# Editing a minibinder against a bacterial PTS EIIA type-2 domain protein

Target, a PTS EIIA type-2 domain-containing protein: MERSGGGGAMKLSELLQPGHILLDLAETRRTGAIHRVAALLEKDEGVIQFRGFYDELLARERLEATSLGNGVAFPHARTDHVKRLVLAVGRSVEGVQFENAGEKIHFIFVIGTPRRMVTEYLALVGVMARLLRQDDVRAKLLAAKTAEEFMATLAEDPEAV

Starting binder, 63 residues: MKKSKKKKKRIKFLKNIIKILKEDAKRTGISFDDDGGSSESEKEKEEFISLLKEFEAELKKLQ

Co-folded model of the target and the binder:
């Protein structure tokens, strides 16, 4: 299997390891929840300067909220405070209040993208949208009992459903 | 869930991701300050447009 930048199929599971997943996000408000999920990346090699990355995440979220509907939000920043595409995910069964969403958020996908990796970012967004619009996928994610089970659901082919 | 309600949720999801991507495209506009030739910024704009076109076509089918 060949992996190269700028091409090929993007799989969410290739960006994740168990330490990037928090299944029991306790925070109930947007800013604290985003911080908690982003903090999973604080020691990741791809994060050059965490404070700068986090500030960019909040700045982007305040311009236009990243809530999609279906209980999903994806706070993200295009910033060279990261040196490669990074991803962390938090799940809240209880839900996080995002004031502009009109619904509680159950899945927060934090994404950091170096300025040069737009193609990879857009591929990631496409895959996320196709997976997360599916009711059965979100139900499996809510029911997952381990990070590995959560990751396996995210590795499903968007066309498999 | 009723077909109508399911369709409305899909429309909302598509409208929201289109809106998010449009804001992302605006924020990459440091390259948009060029005269609009075939620069790196124009290539990035084309990538955003391609993905937006996919979602916009899907949205059009639902409306």
């Amino acid at each position: 299997m060949e992996r190269s930048g700028g091409g090929g199929a993007m799989k969410l599971s290739e960006l994740l390891q168990p330490g990037h997943i928090l299944l029991d996000l306790a925070e109930t408000r947007r800013t604290g929840a985003i911080h908690r999920v982003a903090a999973l990346l604080e020691k990741d090699e791809g994060v050059i300067q965490f404070r700068g990355f986090y500030d960019e995440l909040l700045a982007r979220e305040r311009l236009e909220a990243t809530s999609l509907g279906n209980g999903v939000a994806f706070p993200h920043a295009r910033t060279d405070h990261v040196k490669r595409l990074v991803l962390a995910v938090g799940r809240s069964v209880e839900g996080v209040q995002f004031e502009n969403a009109g619904e509680k958020i159950h899945f927060i996908f934090v994404i950091g993208t170096p300025r040069r990796m737009v193609t990879e970012y857009l591929a990631l967004v496409g895959v996320m949208a196709r997976l997360l619009r599916q009711d059965d996928v979100r139900a499996k994610l809510l029911a997952a009992k381990t990070a590995e089970e959560f990751m396996a659901t995210l590795a499903e082919d968007p066309e498999a459903v | 869930m009723k077909k109508s309600k399911k369709k409305k949720k899909r429309i909302k999801f598509l409208k929201n991701i289109i809106k998010i991507l449009k804001e992302d495209a605006k924020r990459t506009g440091i390259s948009f300050d060029d005269d609009g030739g075939s620069s790196e910024s124009e290539k990035e704009k084309e990538e955003f447009i391609s993905l937006l076109k996919e979602f916009e076509a899907e949205l059009k089918k639902l409306q």

The target site combines a hydrophobic patch (L68, F74, V118, L122, V125, A129) with charged borders, including R60, R78, R130 and R133. The binder meets it with two helices: helix 1 supplies the contacts from K9 to T28, and helix 2 those from E44 to E58. All structures are modelled, and every verdict on binding is a prediction from the modelled interface, not a measurement.

## Round 1: K12R + F13L

In binder helix 1, K12 grazes target L68, while F13 rests against target L68, A129, L132 and R133. The variant underperforms the starting design in silico and is dropped. R12 gains a salt bridge to target E103, but L13 keeps only A129 and R133. The smaller side chain may leave this hydrophobic spot underfilled.

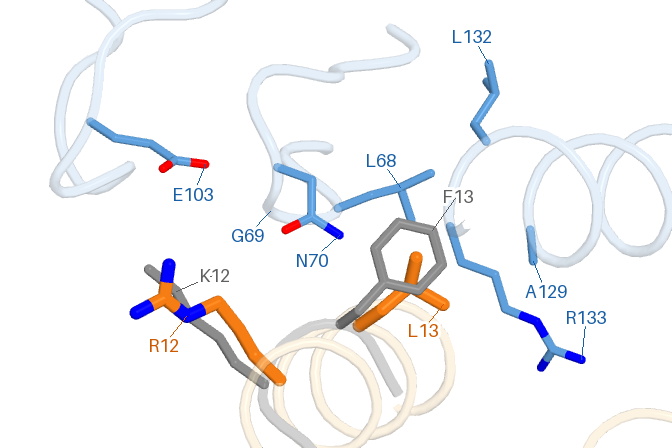
F13L and K12R near target L68, E103, A129 and R133, with old side chains gray, new ones orange and target residues blue. These views use one predicted model apiece and draw its polar contacts as dashes; the text counts only contacts that most of the models share.

## Round 2: K9Y + K12I + E47V + L51Y

Binder K9 lies near the like-charged target R138, and K12 skims L68. In helix 2, E47 hydrogen-bonds to target T119 and L51 meets L122. Predicted affinity falls, so the start remains the running best. Y9 reaches target N70, I12 stays peripheral, V47 meets V118 and L122, and Y51 adds A123. Losing the T119 hydrogen bond could contribute, but no edit is isolated.

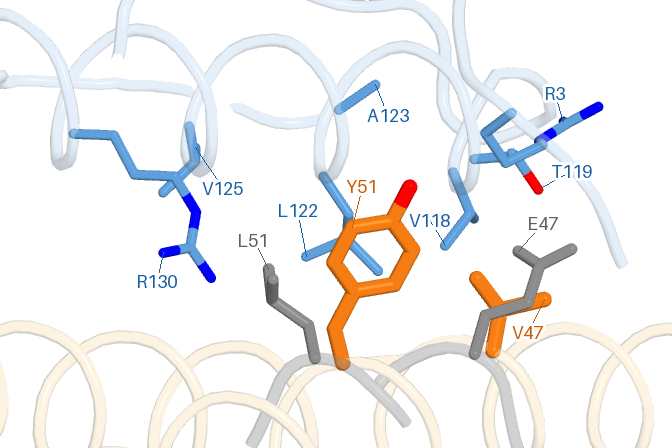
E47V and L51Y beside target V118, T119, L122 and A123.

## Round 3: R27Y + F48Y

Binder R27 leans on target L63 close to the positive R60, and F48 covers target V118 and L122. Predicted affinity is essentially unchanged, and neither edit is kept. Both tyrosines preserve the nonpolar contacts, which suggests that position 48 tolerates an added hydroxyl. Removing the charge near R60 brings no evident benefit.

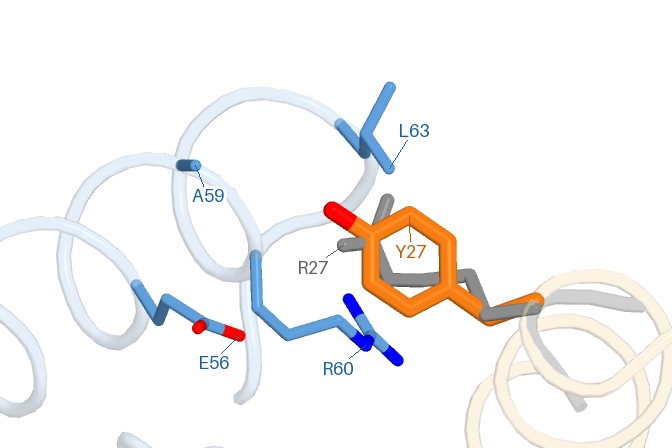
R27Y near target R60 and L63.

## Round 4: F13D + I17W

Binder F13 sits against target L68, A129, L132 and R133, and I17, a turn away, touches L68 and V125. The pair underperforms by a wide margin in silico and is discarded. The model cannot place this binder reliably, so new contacts cannot be read. A carboxylate on a hydrophobic surface and a crowding indole are both plausible causes.

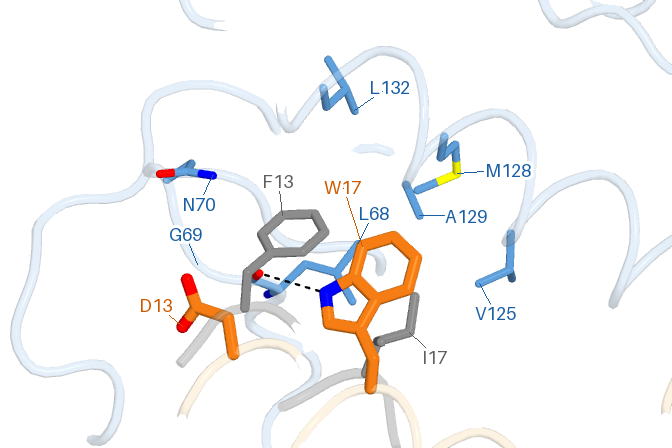
F13D and I17W with target L68, V125, A129 and L132.

## Round 5: K9R + E23M

Binder K9 is near target R138, and E23 lies along target R60 and E64. This variant outperforms the start in silico and becomes the running best. R9 forms a salt bridge with target D135, though R138 stays close. M23 retains both neighbours and adds L63. The new ion pair may help, as may replacing an acid beside E64 with a nonpolar chain.

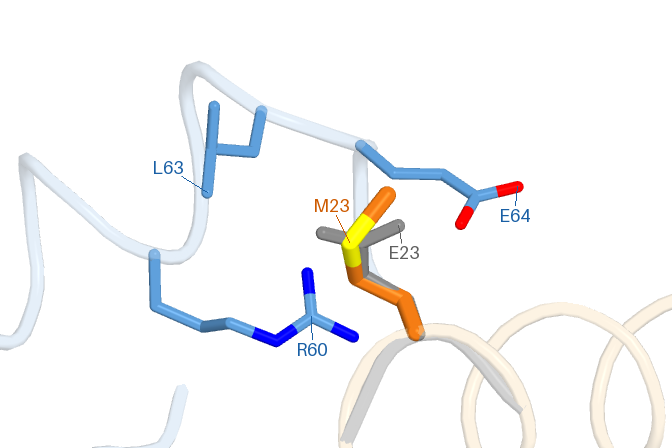
E23M among target R60, L63 and E64.

## Round 6: R10D + K12R + F13W + E47A

Binder R10 faces the like-charged target R133, and K12 brushes L68, G69 and E103. F13 contacts target L68, N70, A129, L132 and R133, while E47 hydrogen-bonds to T119. Predicted affinity rises, and all four edits enter the running best.

D10 turns repulsion into a salt bridge with target R133. R12 pairs with E103 and hydrogen-bonds to the A101 backbone. W13 extends to G69 and V72 and hydrogen-bonds to the A129 backbone, while A47 gives up the T119 bonds. Better charge matching and fuller packing probably contribute, although the credit cannot be divided.

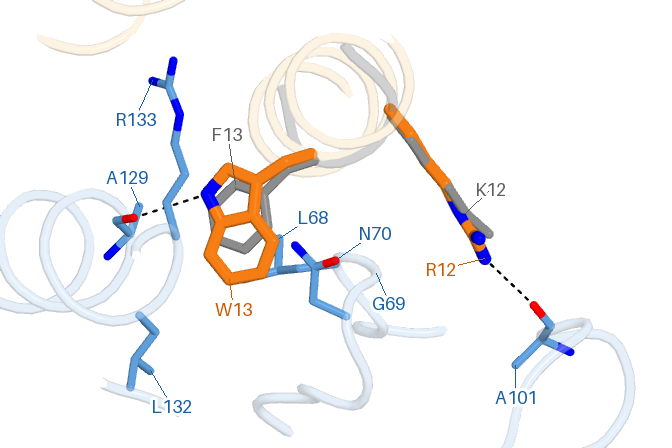
F13W and K12R near target L68, G69, N70, A101 and A129.

## Round 7: I20M + E58A

Binder I20 touches target T66 and F74, with a backbone hydrogen bond to R60, and E58 pairs with target R133. The variant roughly ties the running best in silico and is not adopted. M20 reaches target L68, F74, H76 and V125, while binder I17 loses L68, F74 and V125 and gains A129. Packing seems redistributed more than increased. A58 loses the salt bridge, perhaps cheaply because binder D10 also engages R133.

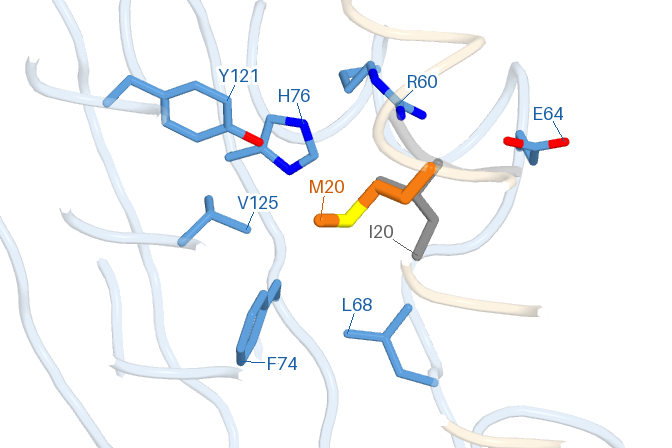
I20M with target L68, F74, H76 and V125.

## Round 8: W13T + E58D

Binder W13 spans the target's L68–V72 loop and the helix bearing A129, and E58 pairs with target R133. Predicted affinity holds about level, and the running best stands. T13 sheds most of the packing but hydrogen-bonds to the target L68 backbone, and D58 bridges both R130 and R133. These polar gains may compensate, so a large ring at position 13 appears not to be obligatory.

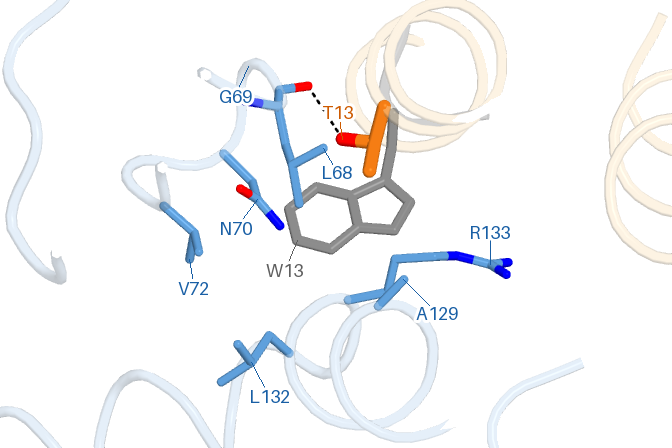
W13T between target L68, N70, A129 and R133.

## Round 9: R9L + R27E

Binder R9 bonds to target N70 and D135 near R138, while R27 lies against target R60 and L63. Little changes in silico, and the edits are set aside. L9 only grazes N70, and E27 keeps L63 without pairing with R60. Binder K6 now bridges to target D135, possibly standing in for R9.

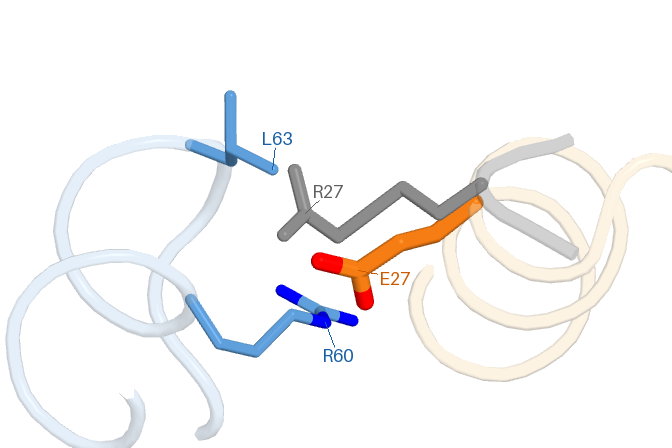
R27E beside target R60 and L63.

## Round 10: R9L + I17L + D24L + L51F

Binder R9 engages target N70 and D135, I17 meets L68, F74 and V125, and L51 touches L122 and G126. Binder D24 forms a salt bridge with target R60 and hydrogen bonds with H76 and Y121. Predicted affinity falls sharply, and nothing is kept.

L24 touches target Y121 and L122 but cannot make the polar bonds. L17 trades F74 and V125 for A129, F51 keeps only G126, and L9 makes little contact. Since R9L is tolerated in round 9, the other edits are likelier causes, especially the loss of the D24 network.

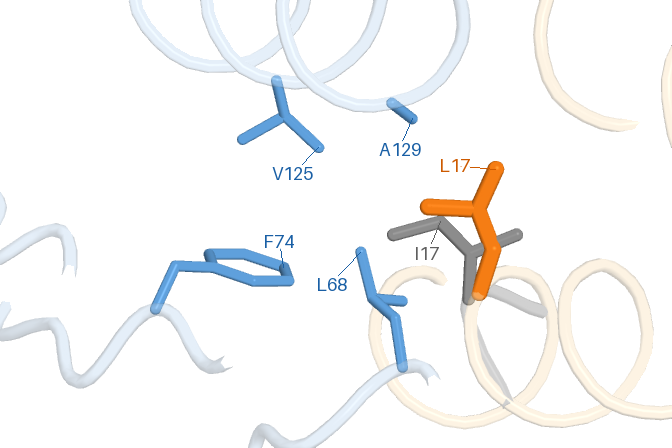
I17L with target L68, F74, V125 and A129.

## Round 11: R9E + A47R

Binder R9 bonds to target N70 and D135, while A47 sits at the fringe of T119 and L122. The running best stays, as this variant underperforms it in silico. R47 rests on target T119 without a salt bridge. E9 places an acid beside target D135, a repulsion that may explain why it fares worse than the neutral leucine of round 9, even though binder K6 again pairs with D135.

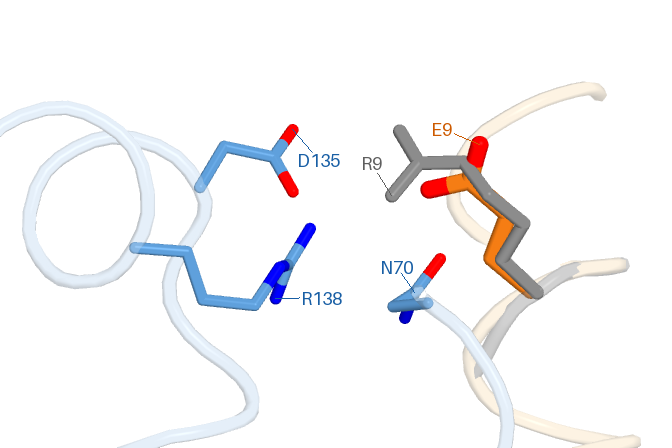
R9E near target N70, D135 and R138.

## Round 12: L14M + L21Y

Both helix 1 leucines are marginal contacts, L14 with target R133 and L21 with target L122 and V125. Predicted affinity falls, and the pair is dropped. M14 remains marginal, Y21 settles against L122, and binder T28 loses its hydrogen bond to target R78. That bond also disappears in round 9 without a net cost, so the contacts explain little here.

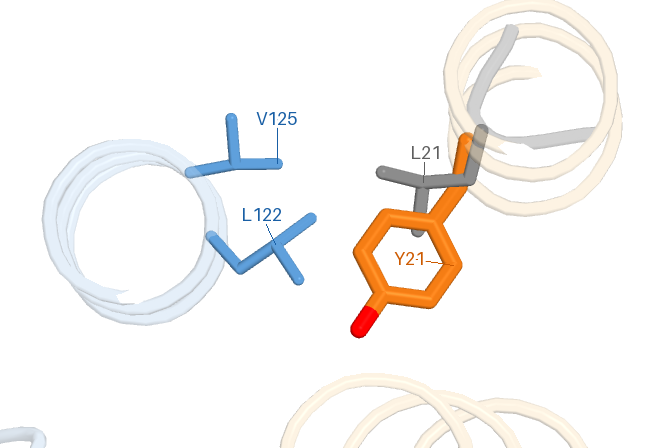
L21Y beside target L122 and V125.

## Round 13: D10E + I17V + A47G + F48Q

Binder D10 pairs with target R133, I17 meets L68, F74 and V125, A47 skims T119 and L122, and F48 covers V118 and L122. In silico the variant underperforms heavily and is not retained. E10 preserves the salt bridge, but V17 touches only target A129, Q48 loses V118, and G47 makes little contact. Thinner hydrophobic packing is a likely cause, and glycine may also destabilize helix 2.

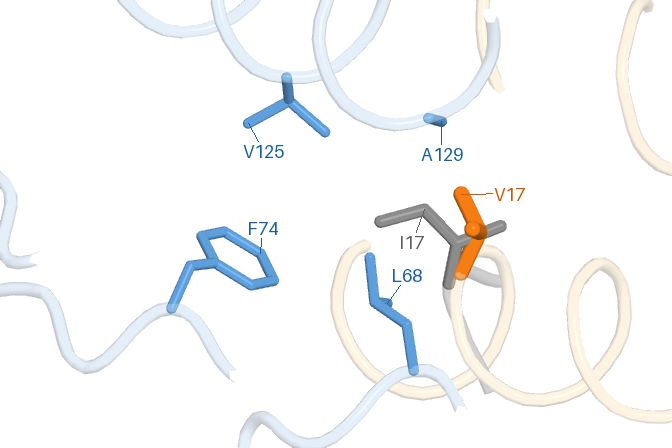
I17V with target L68, F74, V125 and A129.

## Round 14: E44L + F48L

In helix 2, binder E44 pairs with target R78 and touches V118, while F48 lies on V118 and L122. Predicted affinity falls, leaving the running best in place. L44 keeps V118 but loses the salt bridge, and L48 reaches only L122. Either loss could matter. Together with rounds 3 and 13, this suggests that an aromatic ring at position 48 best spans both target residues.

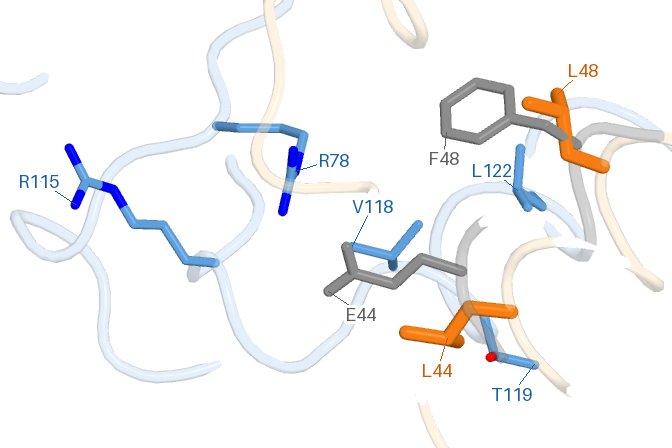
E44L and F48L near target R78, V118 and L122.

## Round 15: W13E + L21Y

Binder W13 fills the space between target L68, V72, A129 and L132, and L21 brushes L122 and V125. A large fall in predicted affinity follows, and both edits are discarded. E13 retains only target N70, while Y21 hydrogen-bonds to the L122 and G126 backbones. The drop exceeds that of round 12, which shares L21Y, so an acid at position 13 is the likelier cause of the extra loss, consistent with round 4.

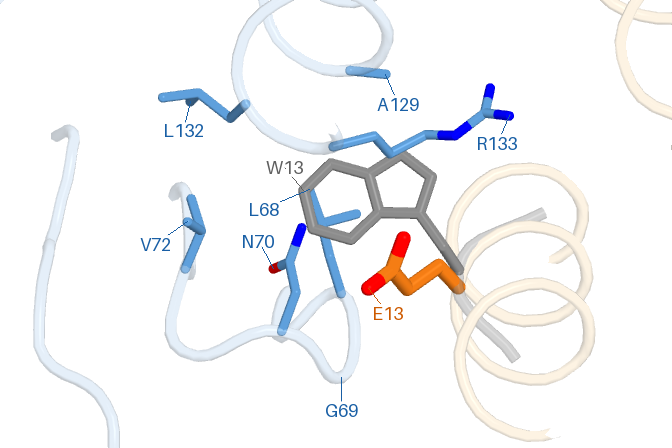
W13E with target L68, N70, V72, A129 and L132.

## Round 16: D10E + D24L + E44T + E54R

Binder D10, D24, E44 and E54 pair with target R133, R60, R78 and R130, respectively, and D24 also bonds to H76 and Y121. The variant greatly underperforms in silico and is not kept. Only E10 preserves its pairing. L24 touches target Y121 and V125, T44 meets T119, and R54 turns to E159. Removing acids from this arginine-rich border probably accounts for the loss, though D24L is again not isolated.

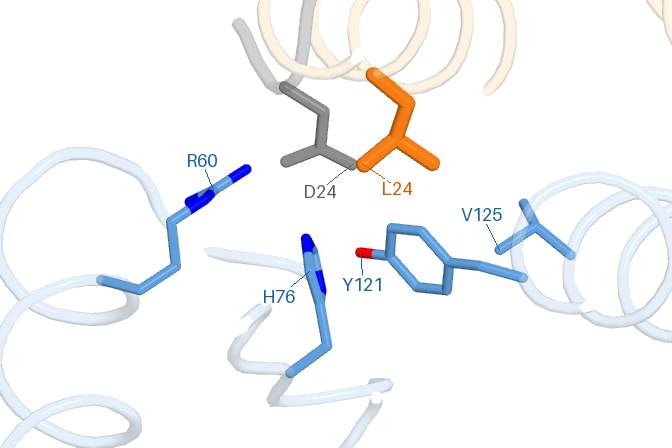
D24L among target R60, H76, Y121 and V125.

## The best design and what the target favors

The best design overall comes from round 6 and carries K9R + R10D + K12R + F13W + E23M + E47A. It outperforms the start in silico, and its interface is modelled with confidence.

Final binder: MKKSKKKKRDIRWLKNIIKILKMDAKRTGISFDDDGGSSESEKEKEAFISLLKEFEAELKKLQ

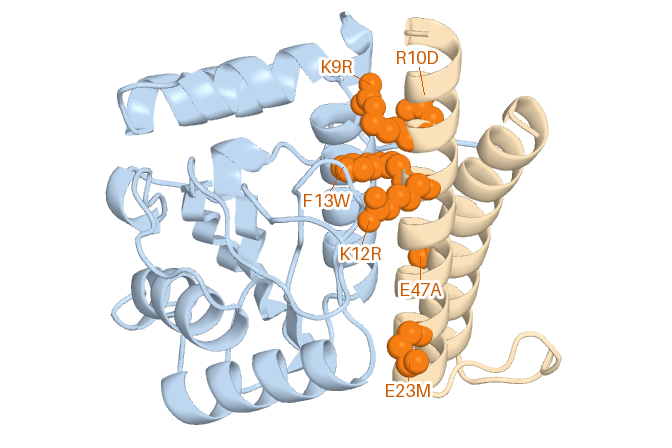
The final complex, with the target pale blue, the binder pale orange and side chains that differ from the start as orange spheres.

The predictions favor a hydrophobic centre framed by complementary charges, although every preference is inferred from combined edits. In the centre, they favor binder W13 between the target's L68 loop and A129 helix, I17 against L68 and V125, isoleucine or methionine at 20 near F74, and an aromatic at 48 across V118 and L122. Threonine at 13 is tolerated alongside E58D.

Around this centre, the predictions favor binder D24 at target R60, H76 and Y121, with acids at 10, 44 and 54 facing R133, R78 and R130. Arginines at binder positions 9 and 12 suit target D135 and E103, and methionine suits position 23. Positions 27 and 58 appear more permissive. The predictions argue against acids at 9 or 13, leucine at 24, tyrosine at 21, replacing I17, and smaller side chains at 48.